# Editing an antibody against an Enterococcus cecorum LSM domain-containing protein

The target was an LSM domain-containing protein from Enterococcus cecorum: MAGLKLWNYLRENVEVIDTKGRIYRGYVYDFVDEVDNEEEDEINIDLINRKFGAPLEITLYESQIKSIRILK

The starting antibody Fv (heavy chain H:, light chain L:, each numbered sequentially) was: VH: QVQLVQSGAEVKKPGASVKVSCKASGYTFTHRSINWVRQAPRQGLEWMGMIRRNEGIARYAQKFKDRVTMTRDTSTSTVYMELSSLRSEDTAVYYCARNGSNPGTSNAFAYWGQGTLVTVSS VL: DIVMTQTPLSLSVTPGQPASISCRSSESLEEEGLPIFLYWYLHKPGQPPQLLIYLVSNRASGVPDRFSGSGSGTDFTLKISRVEAEDVGVYYCMQSDQYPITFGGGTKVEIK

This is the structural model for those sequences.
Amino acid sequence: MAGLKLWNYLRENVEVIDTKGRIYRGYVYDFVDEVDNEEEDEINIDLINRKFGAPLEITLYESQIKSIRILK
Amino acid sequence: QVQLVQSGAEVKKPGASVKVSCKASGYTFTHRSINWVRQAPRQGLEWMGMIRRNEGIARYAQKFKDRVTMTRDTSTSTVYMELSSLRSEDTAVYYCARNGSNPGTSNAFAYWGQGTLVTVSS
Amino acid sequence: DIVMTQTPLSLSVTPGQPASISCRSSESLEEEGLPIFLYWYLHKPGQPPQLLIYLVSNRASGVPDRFSGSGSGTDFTLKISRVEAEDVGVYYCMQSDQYPITFGGGTKVEIK
């Protein structure tokens, strides 16, 4: 599979399925490349459609992402 | 190595203000959020608020919203927490704490400062 | 606000014996498709708090395997299979599912 190129999703609403089958839906508010965090490319997501409506942020590394798509 | 180094202990009178500093090193300062948590004597831990990564917008626990201001200075990699209108019940150790960078720890407090004792007494 | 209630308030444990700490949330921390944002900290005398367990059951780096976490819904447990002298301190659960972030009231663990 080709690289995910996570920086393309910055400021997009996305659905991410992680390698454990978890599903995250939200707004990608930050991208940190591997040079800056000394690990791997990461995205930071404000989750939407949560039970109580308050945003919760979550961090995902590229290797933990099975798929990512933009929500329209 | 991530380090959070806080300013020294302070003694204040009721009604005064205190400003505690937290200098961060060992990572790109704006890429992680910093939280403030306090512990009064013989009490538990209490989250006060945070400075959010990237844009640096503050979010406060409602209990402190009218009395607390959290700011940061990116040129010195330092976060500040100012608590005004101090009361004796504000006597506590104040900690700054950084969120983890790993996906499992990104909503946990993985790194902590050494704590700053603030004593409010007449 | 989500209230986190810990029991017991304190434990006095003979070295080498197990300990179990309960944490209950006032609302379910489960949301479809998401991990459970429930954490455990140890606050040792003279040190800042340290993260022990993240996302209910995962040990933080450097935490011995005698520590384990479990639970779901509103009911969570931290277990220490064999308490050692270095385990003395106050244990806190924490949720970050909703703002404000809230901690349990703490469980003090002492050696008998």

All structures and binding effects described here were computed, not measured.

Candidate 1. Once H:P103->A + L:S96->R was introduced, the antibody was predicted to bind about as tightly as the template, meaning the best design so far. In CDR-H3, the proline had rested against target T59, L60, Y61 and Q64, whereas alanine reached only Q64. The new CDR-L3 arginine touched target L56, where serine had made no steady contact. Loss and gain may have cancelled, or neither mattered much, and the starting design remained the template.

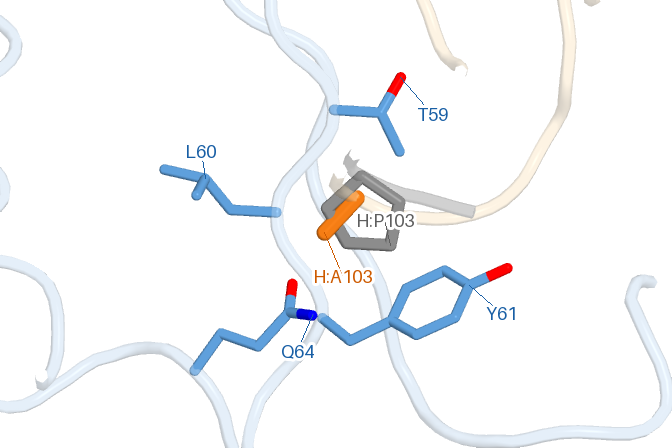
H:P103->A beside target T59, L60, Y61 and Q64, with the old side chain gray, the new one orange and target residues blue. Dashes in these pictures mark polar contacts in a single prediction; only those that persist from model to model count as bonds in the text.

Candidate 2. With L:E27->D + L:P35->A, the modelled antibody appeared to bind less tightly. Both edits lay in CDR-L1, where L:E27 had no steady partner and L:P35 sat against target R22 and Y24. Losing the proline ring seemed the likelier cause, but the edits came together, and the candidate could not be placed reliably enough to read its contacts.

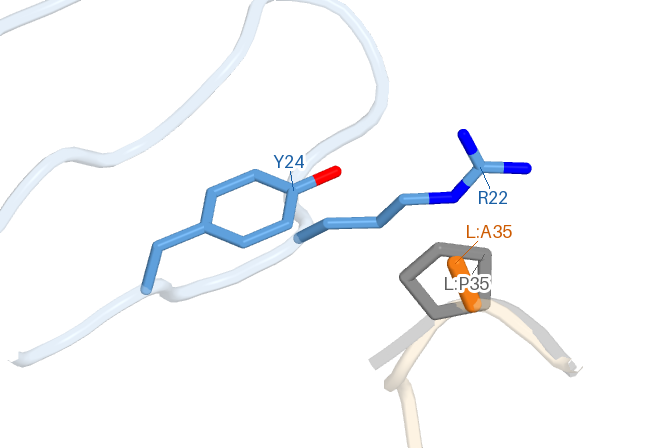
L:P35->A laid onto the earlier design's pose, with target R22 and Y24.

Candidate 3. The edit was L:E30->V, and the predicted hold on the target was neither tighter nor looser. This CDR-L1 position went from having no steady contact to forming a backbone hydrogen bond with target K51. Such a bond needs no particular side chain, and the valine was not kept.

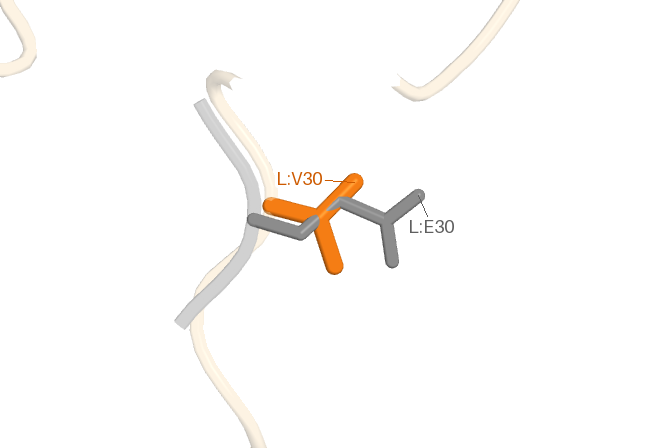
L:E30->V, with no target residue close enough to draw.

Candidate 4. When H:N54->G + L:D97->A went ahead, the template was outperformed in predicted binding. In CDR-L3, alanine gave up a salt bridge to target R50, kept the backbone hydrogen bond to it and gained contact with target F52. In CDR-H2, asparagine had only grazed target Y29 and D30, and glycine grazed just Y29. Elsewhere, H:R52 gained a salt bridge to target E57, while H:N107 and L:I2 met target L56 and F52, respectively. A small nonpolar group may have suited the F52 ring better than a charge, though neither edit was tested alone. Both were carried forward.

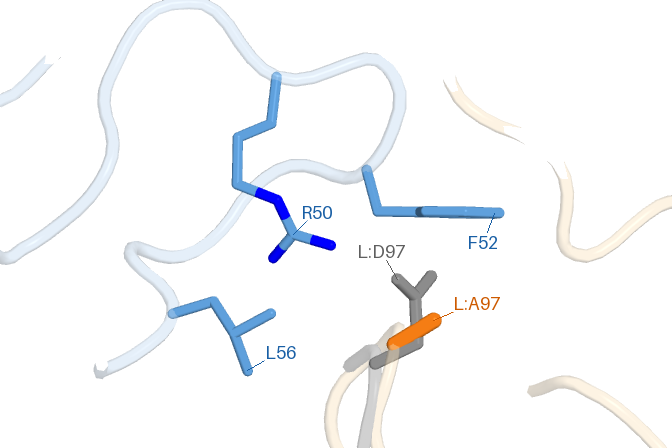
L:D97->A with target R50, F52 and L56.

Candidate 5. Once H:H31->R + H:N102->V was introduced, the antibody became a tighter binder in the predictions. The CDR-H1 arginine preserved histidine's contact with target V32 and added a salt bridge to target D36, whose backbone also gained a hydrogen bond from H:T28. In CDR-H3, valine merely brushed target Y61, as asparagine had. A long, positive side chain plausibly suited the acidic stretch around D36, but the two effects could not be separated. Both edits joined the template.

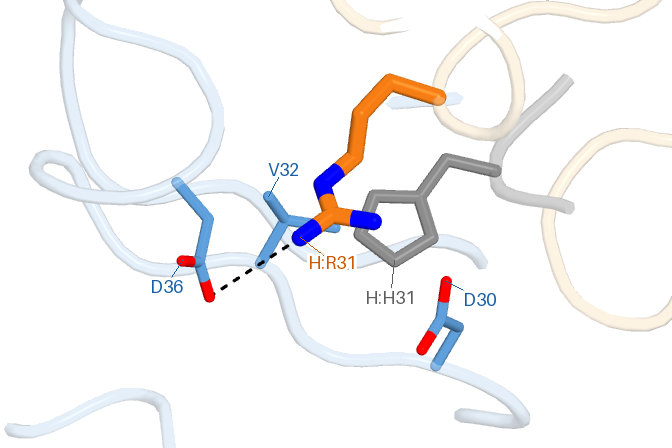
H:H31->R with target D30, V32 and D36.

Candidate 6. With H:E55->D, the antibody was computed to bind more tightly. The CDR-H2 glutamate had made no steady contact, but aspartate lay against target Y29, and nearby H:R53 gained a backbone hydrogen bond to that tyrosine. Since the charge was unchanged, the shorter side chain probably let the loop settle better. This candidate became the template.

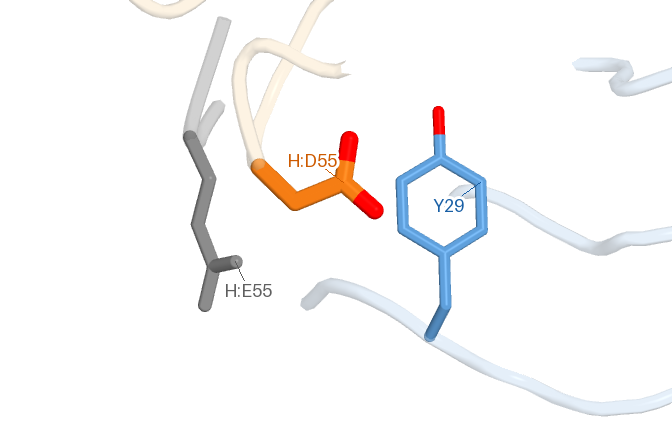
H:E55->D with target Y29.

Candidate 7. The edit was L:P35->W, and the predicted hold was far looser. Tryptophan retained the contacts with target R22 and Y24 and even hydrogen-bonded to Y24, yet H:R53 and H:D55 lost their links to target Y29. A bulky ring in place of a compact, rigid proline may have shifted how the whole antibody sat.

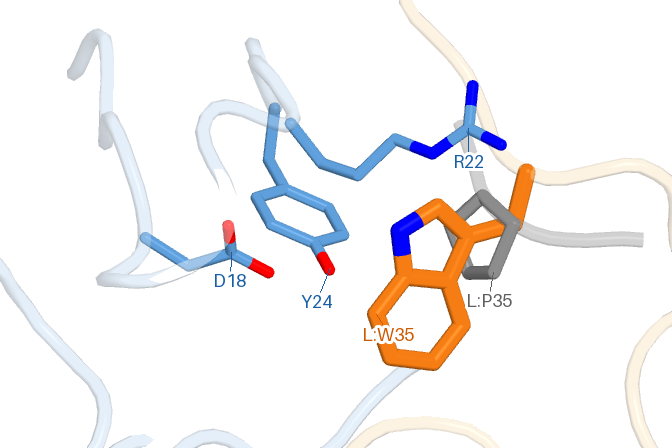
L:P35->W with target D18, R22 and Y24.

Candidate 8. When H:S106->G went ahead, the template remained by far the better predicted binder. The CDR-H3 serine had nestled against target T59 and hydrogen-bonded to its backbone, whereas glycine only skimmed target E57 and I58. H:N107 also lost its bond to the backbone of target E57, and the salt bridges to that residue were reshuffled. The serine likely anchored the loop along this target strand, which flexible glycine could not do.

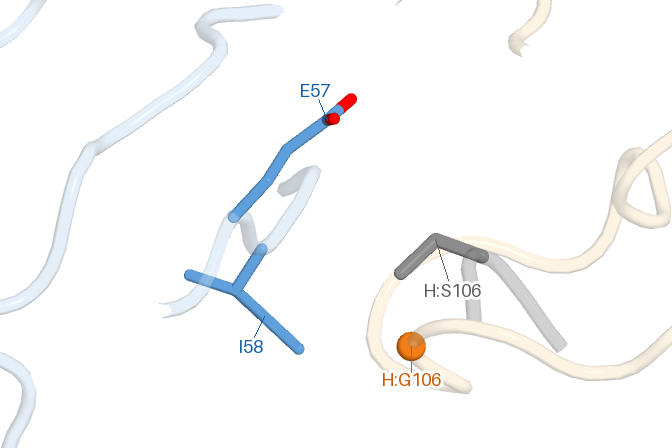
H:S106->G with target E57 and I58, the old binder laid onto the new pose.

Candidate 9. Once L:E30->D was introduced, predicted binding became neither tighter nor weaker. In this template, L:E30 already made a backbone hydrogen bond to target K51, and aspartate preserved it. As with valine earlier, the side chain seemed to matter little, and the template stood.

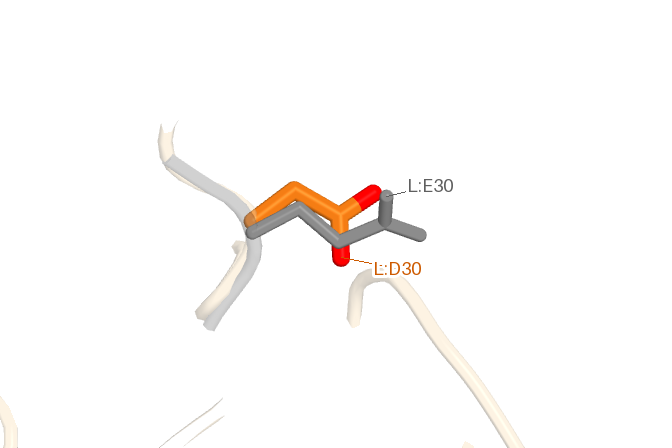
L:E30->D, with no target residue near enough to show.

Candidate 10. With L:G33->Y, the modelled antibody appeared to bind about as tightly as before. The backbone-to-backbone hydrogen bond between this CDR-L1 position and target I23 survived, and the new ring leaned on I23 too. The extra contact brought no evident benefit, so glycine stayed.

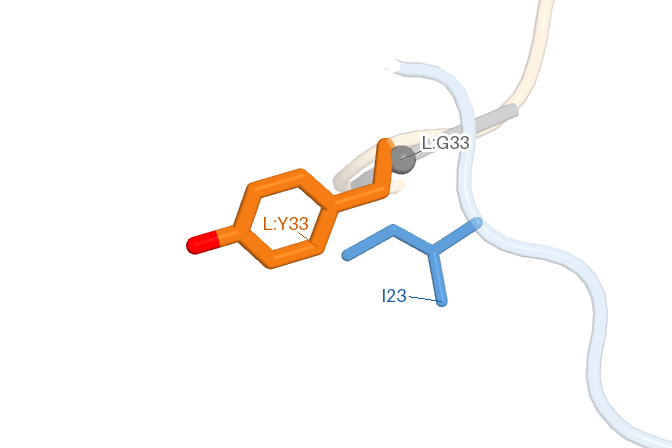
L:G33->Y with target I23.

Candidate 11. The edits were L:E30->D + L:E31->P, and the computed hold was much looser. L:E31 had formed a salt bridge with target R50, hydrogen-bonded to the backbone of K51 and lain against K51 and F52. Afterwards, neither edited position held a steady contact, and other links to target Y29 and F52 vanished. Because L:E30->D alone had been neutral, proline was the probable cause, removing the charge and perhaps distorting CDR-L1.

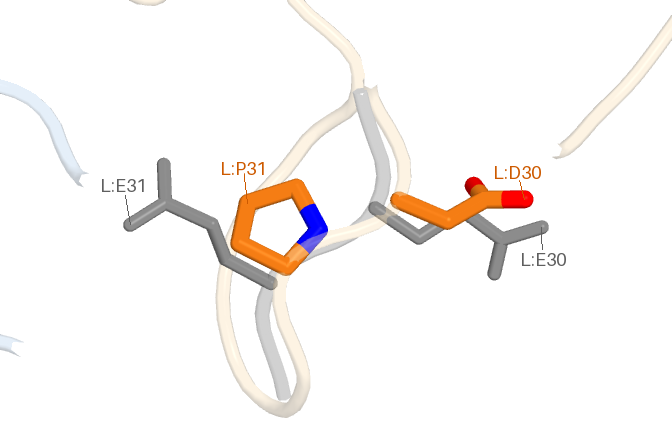
L:E30->D + L:E31->P, the old binder laid onto the new pose, with no target residue close enough to draw.

Candidate 12. When H:P103->R went ahead, the template was predicted to be much the better binder. Arginine kept the proline's contact with target Q64 but not Y61, and contacts with target Y29 and L56 were lost elsewhere. Alanine had also given up Y61 in the first candidate without an overall penalty, albeit alongside another edit, so arginine's bulk or charge was the likelier problem.

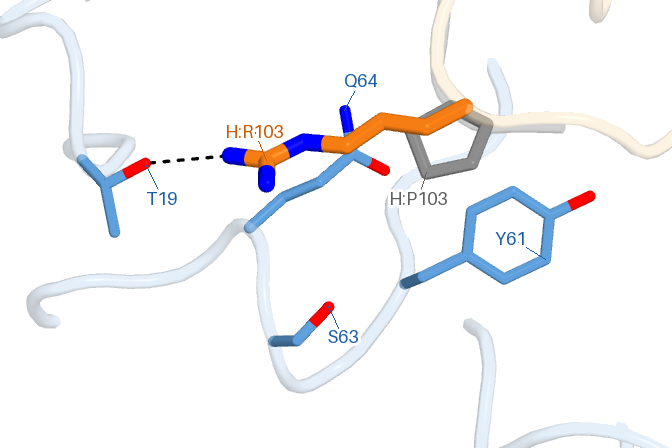
H:P103->R with target T19, Y61, S63 and Q64.

Candidate 13. Once H:R32->Y was introduced, the antibody was expected to be neither a tighter nor a weaker binder. The CDR-H1 arginine's salt bridges to target E39 and E42 disappeared, and tyrosine found no steady partner. However, H:R31 switched its salt bridge from target D30 to E42 and touched target N37, which may have compensated. The template was unchanged.

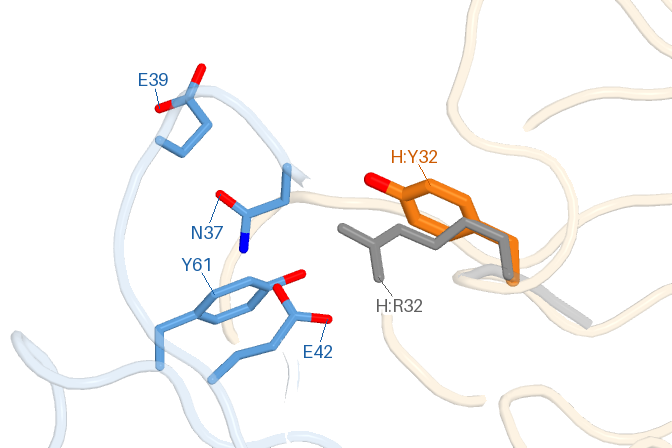
H:R32->Y with target N37, E39, E42 and Y61.

Candidate 14. With H:R53->L, the antibody was predicted to bind less tightly. This CDR-H2 arginine had hydrogen-bonded to target N44 and T59 and, through its backbone, to Y29. Leucine held none of these contacts, and H:D55 also came away from Y29. The site apparently called for a long, polar side chain.

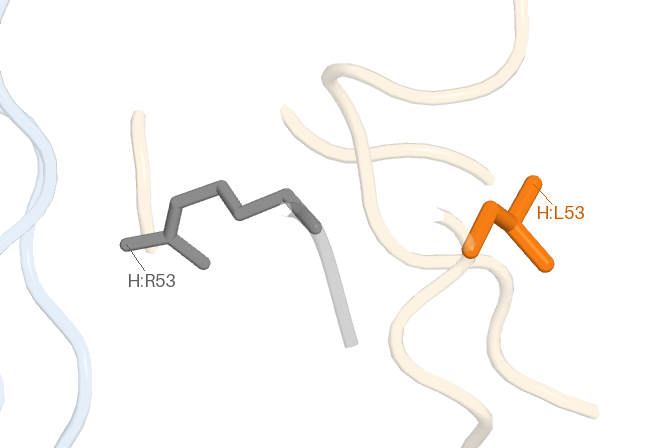
H:R53->L, the old binder laid onto the new pose, with no target residue near enough to show.

Candidate 15. The edit was H:G104->N, and the predicted hold was looser. The CDR-H3 glycine had hardly reached target Q64, while asparagine hydrogen-bonded to target D18, Y24 and the T59 backbone and pressed against Y24 and L60. Meanwhile, H:R52 lost its contact with target Y29 and its salt bridges to D46 and E57, although H:R53 picked up D46. The local gains seemingly failed to repay that rearrangement.

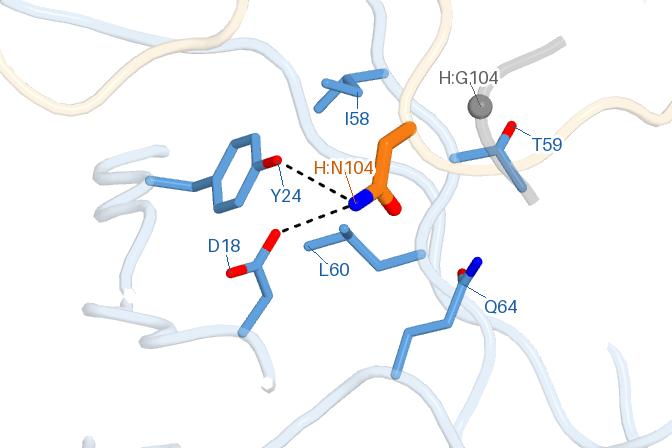
H:G104->N with target D18, Y24, I58, T59, L60 and Q64.

The best design overall was candidate 6, which carried H:H31->R + H:N54->G + H:E55->D + H:N102->V + L:D97->A and was predicted to bind far better than the start: VH: QVQLVQSGAEVKKPGASVKVSCKASGYTFTRRSINWVRQAPRQGLEWMGMIRRGDGIARYAQKFKDRVTMTRDTSTSTVYMELSSLRSEDTAVYYCARNGSVPGTSNAFAYWGQGTLVTVSS VL: DIVMTQTPLSLSVTPGQPASISCRSSESLEEEGLPIFLYWYLHKPGQPPQLLIYLVSNRASGVPDRFSGSGSGTDFTLKISRVEAEDVGVYYCMQSAQYPITFGGGTKVEIK

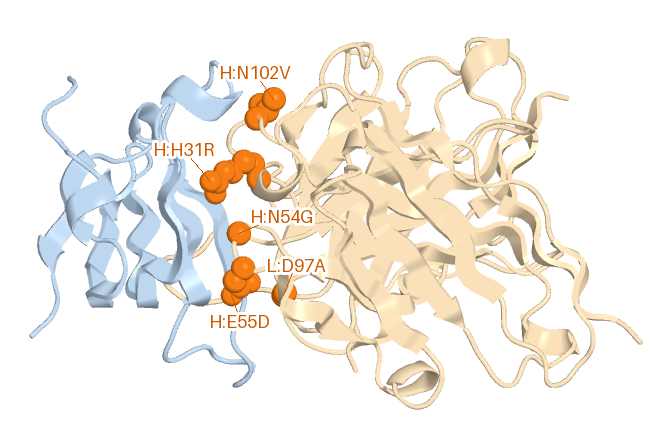
The whole final complex, with the target pale blue, the binder pale orange and side chains that differ from the start as orange spheres.

On the heavy chain, the predictions favored arginines facing the target's acidic and polar surface: H:R31 and H:R32 near D30, E39 and E42, H:R52 at D46 and E57, and H:R53 at N44 and T59. Of these, H:R32 appeared replaceable. They also favored the short H:D55 against target Y29 and a compact CDR-H3, with H:S106 and H:N107 bonding to the target's strand backbone.

On the light chain, they favored acidic L:E31 at target R50, proline at L:P35 against target R22 and Y24, and possibly the small, nonpolar L:A97 beside target F52. L:E30 and L:G33, which bonded through their backbones, tolerated the replacements tried. The predictions argued against stripping away the polar anchors or enlarging L:P35, H:P103 or H:G104, where bigger side chains came with lost contacts elsewhere in the interface.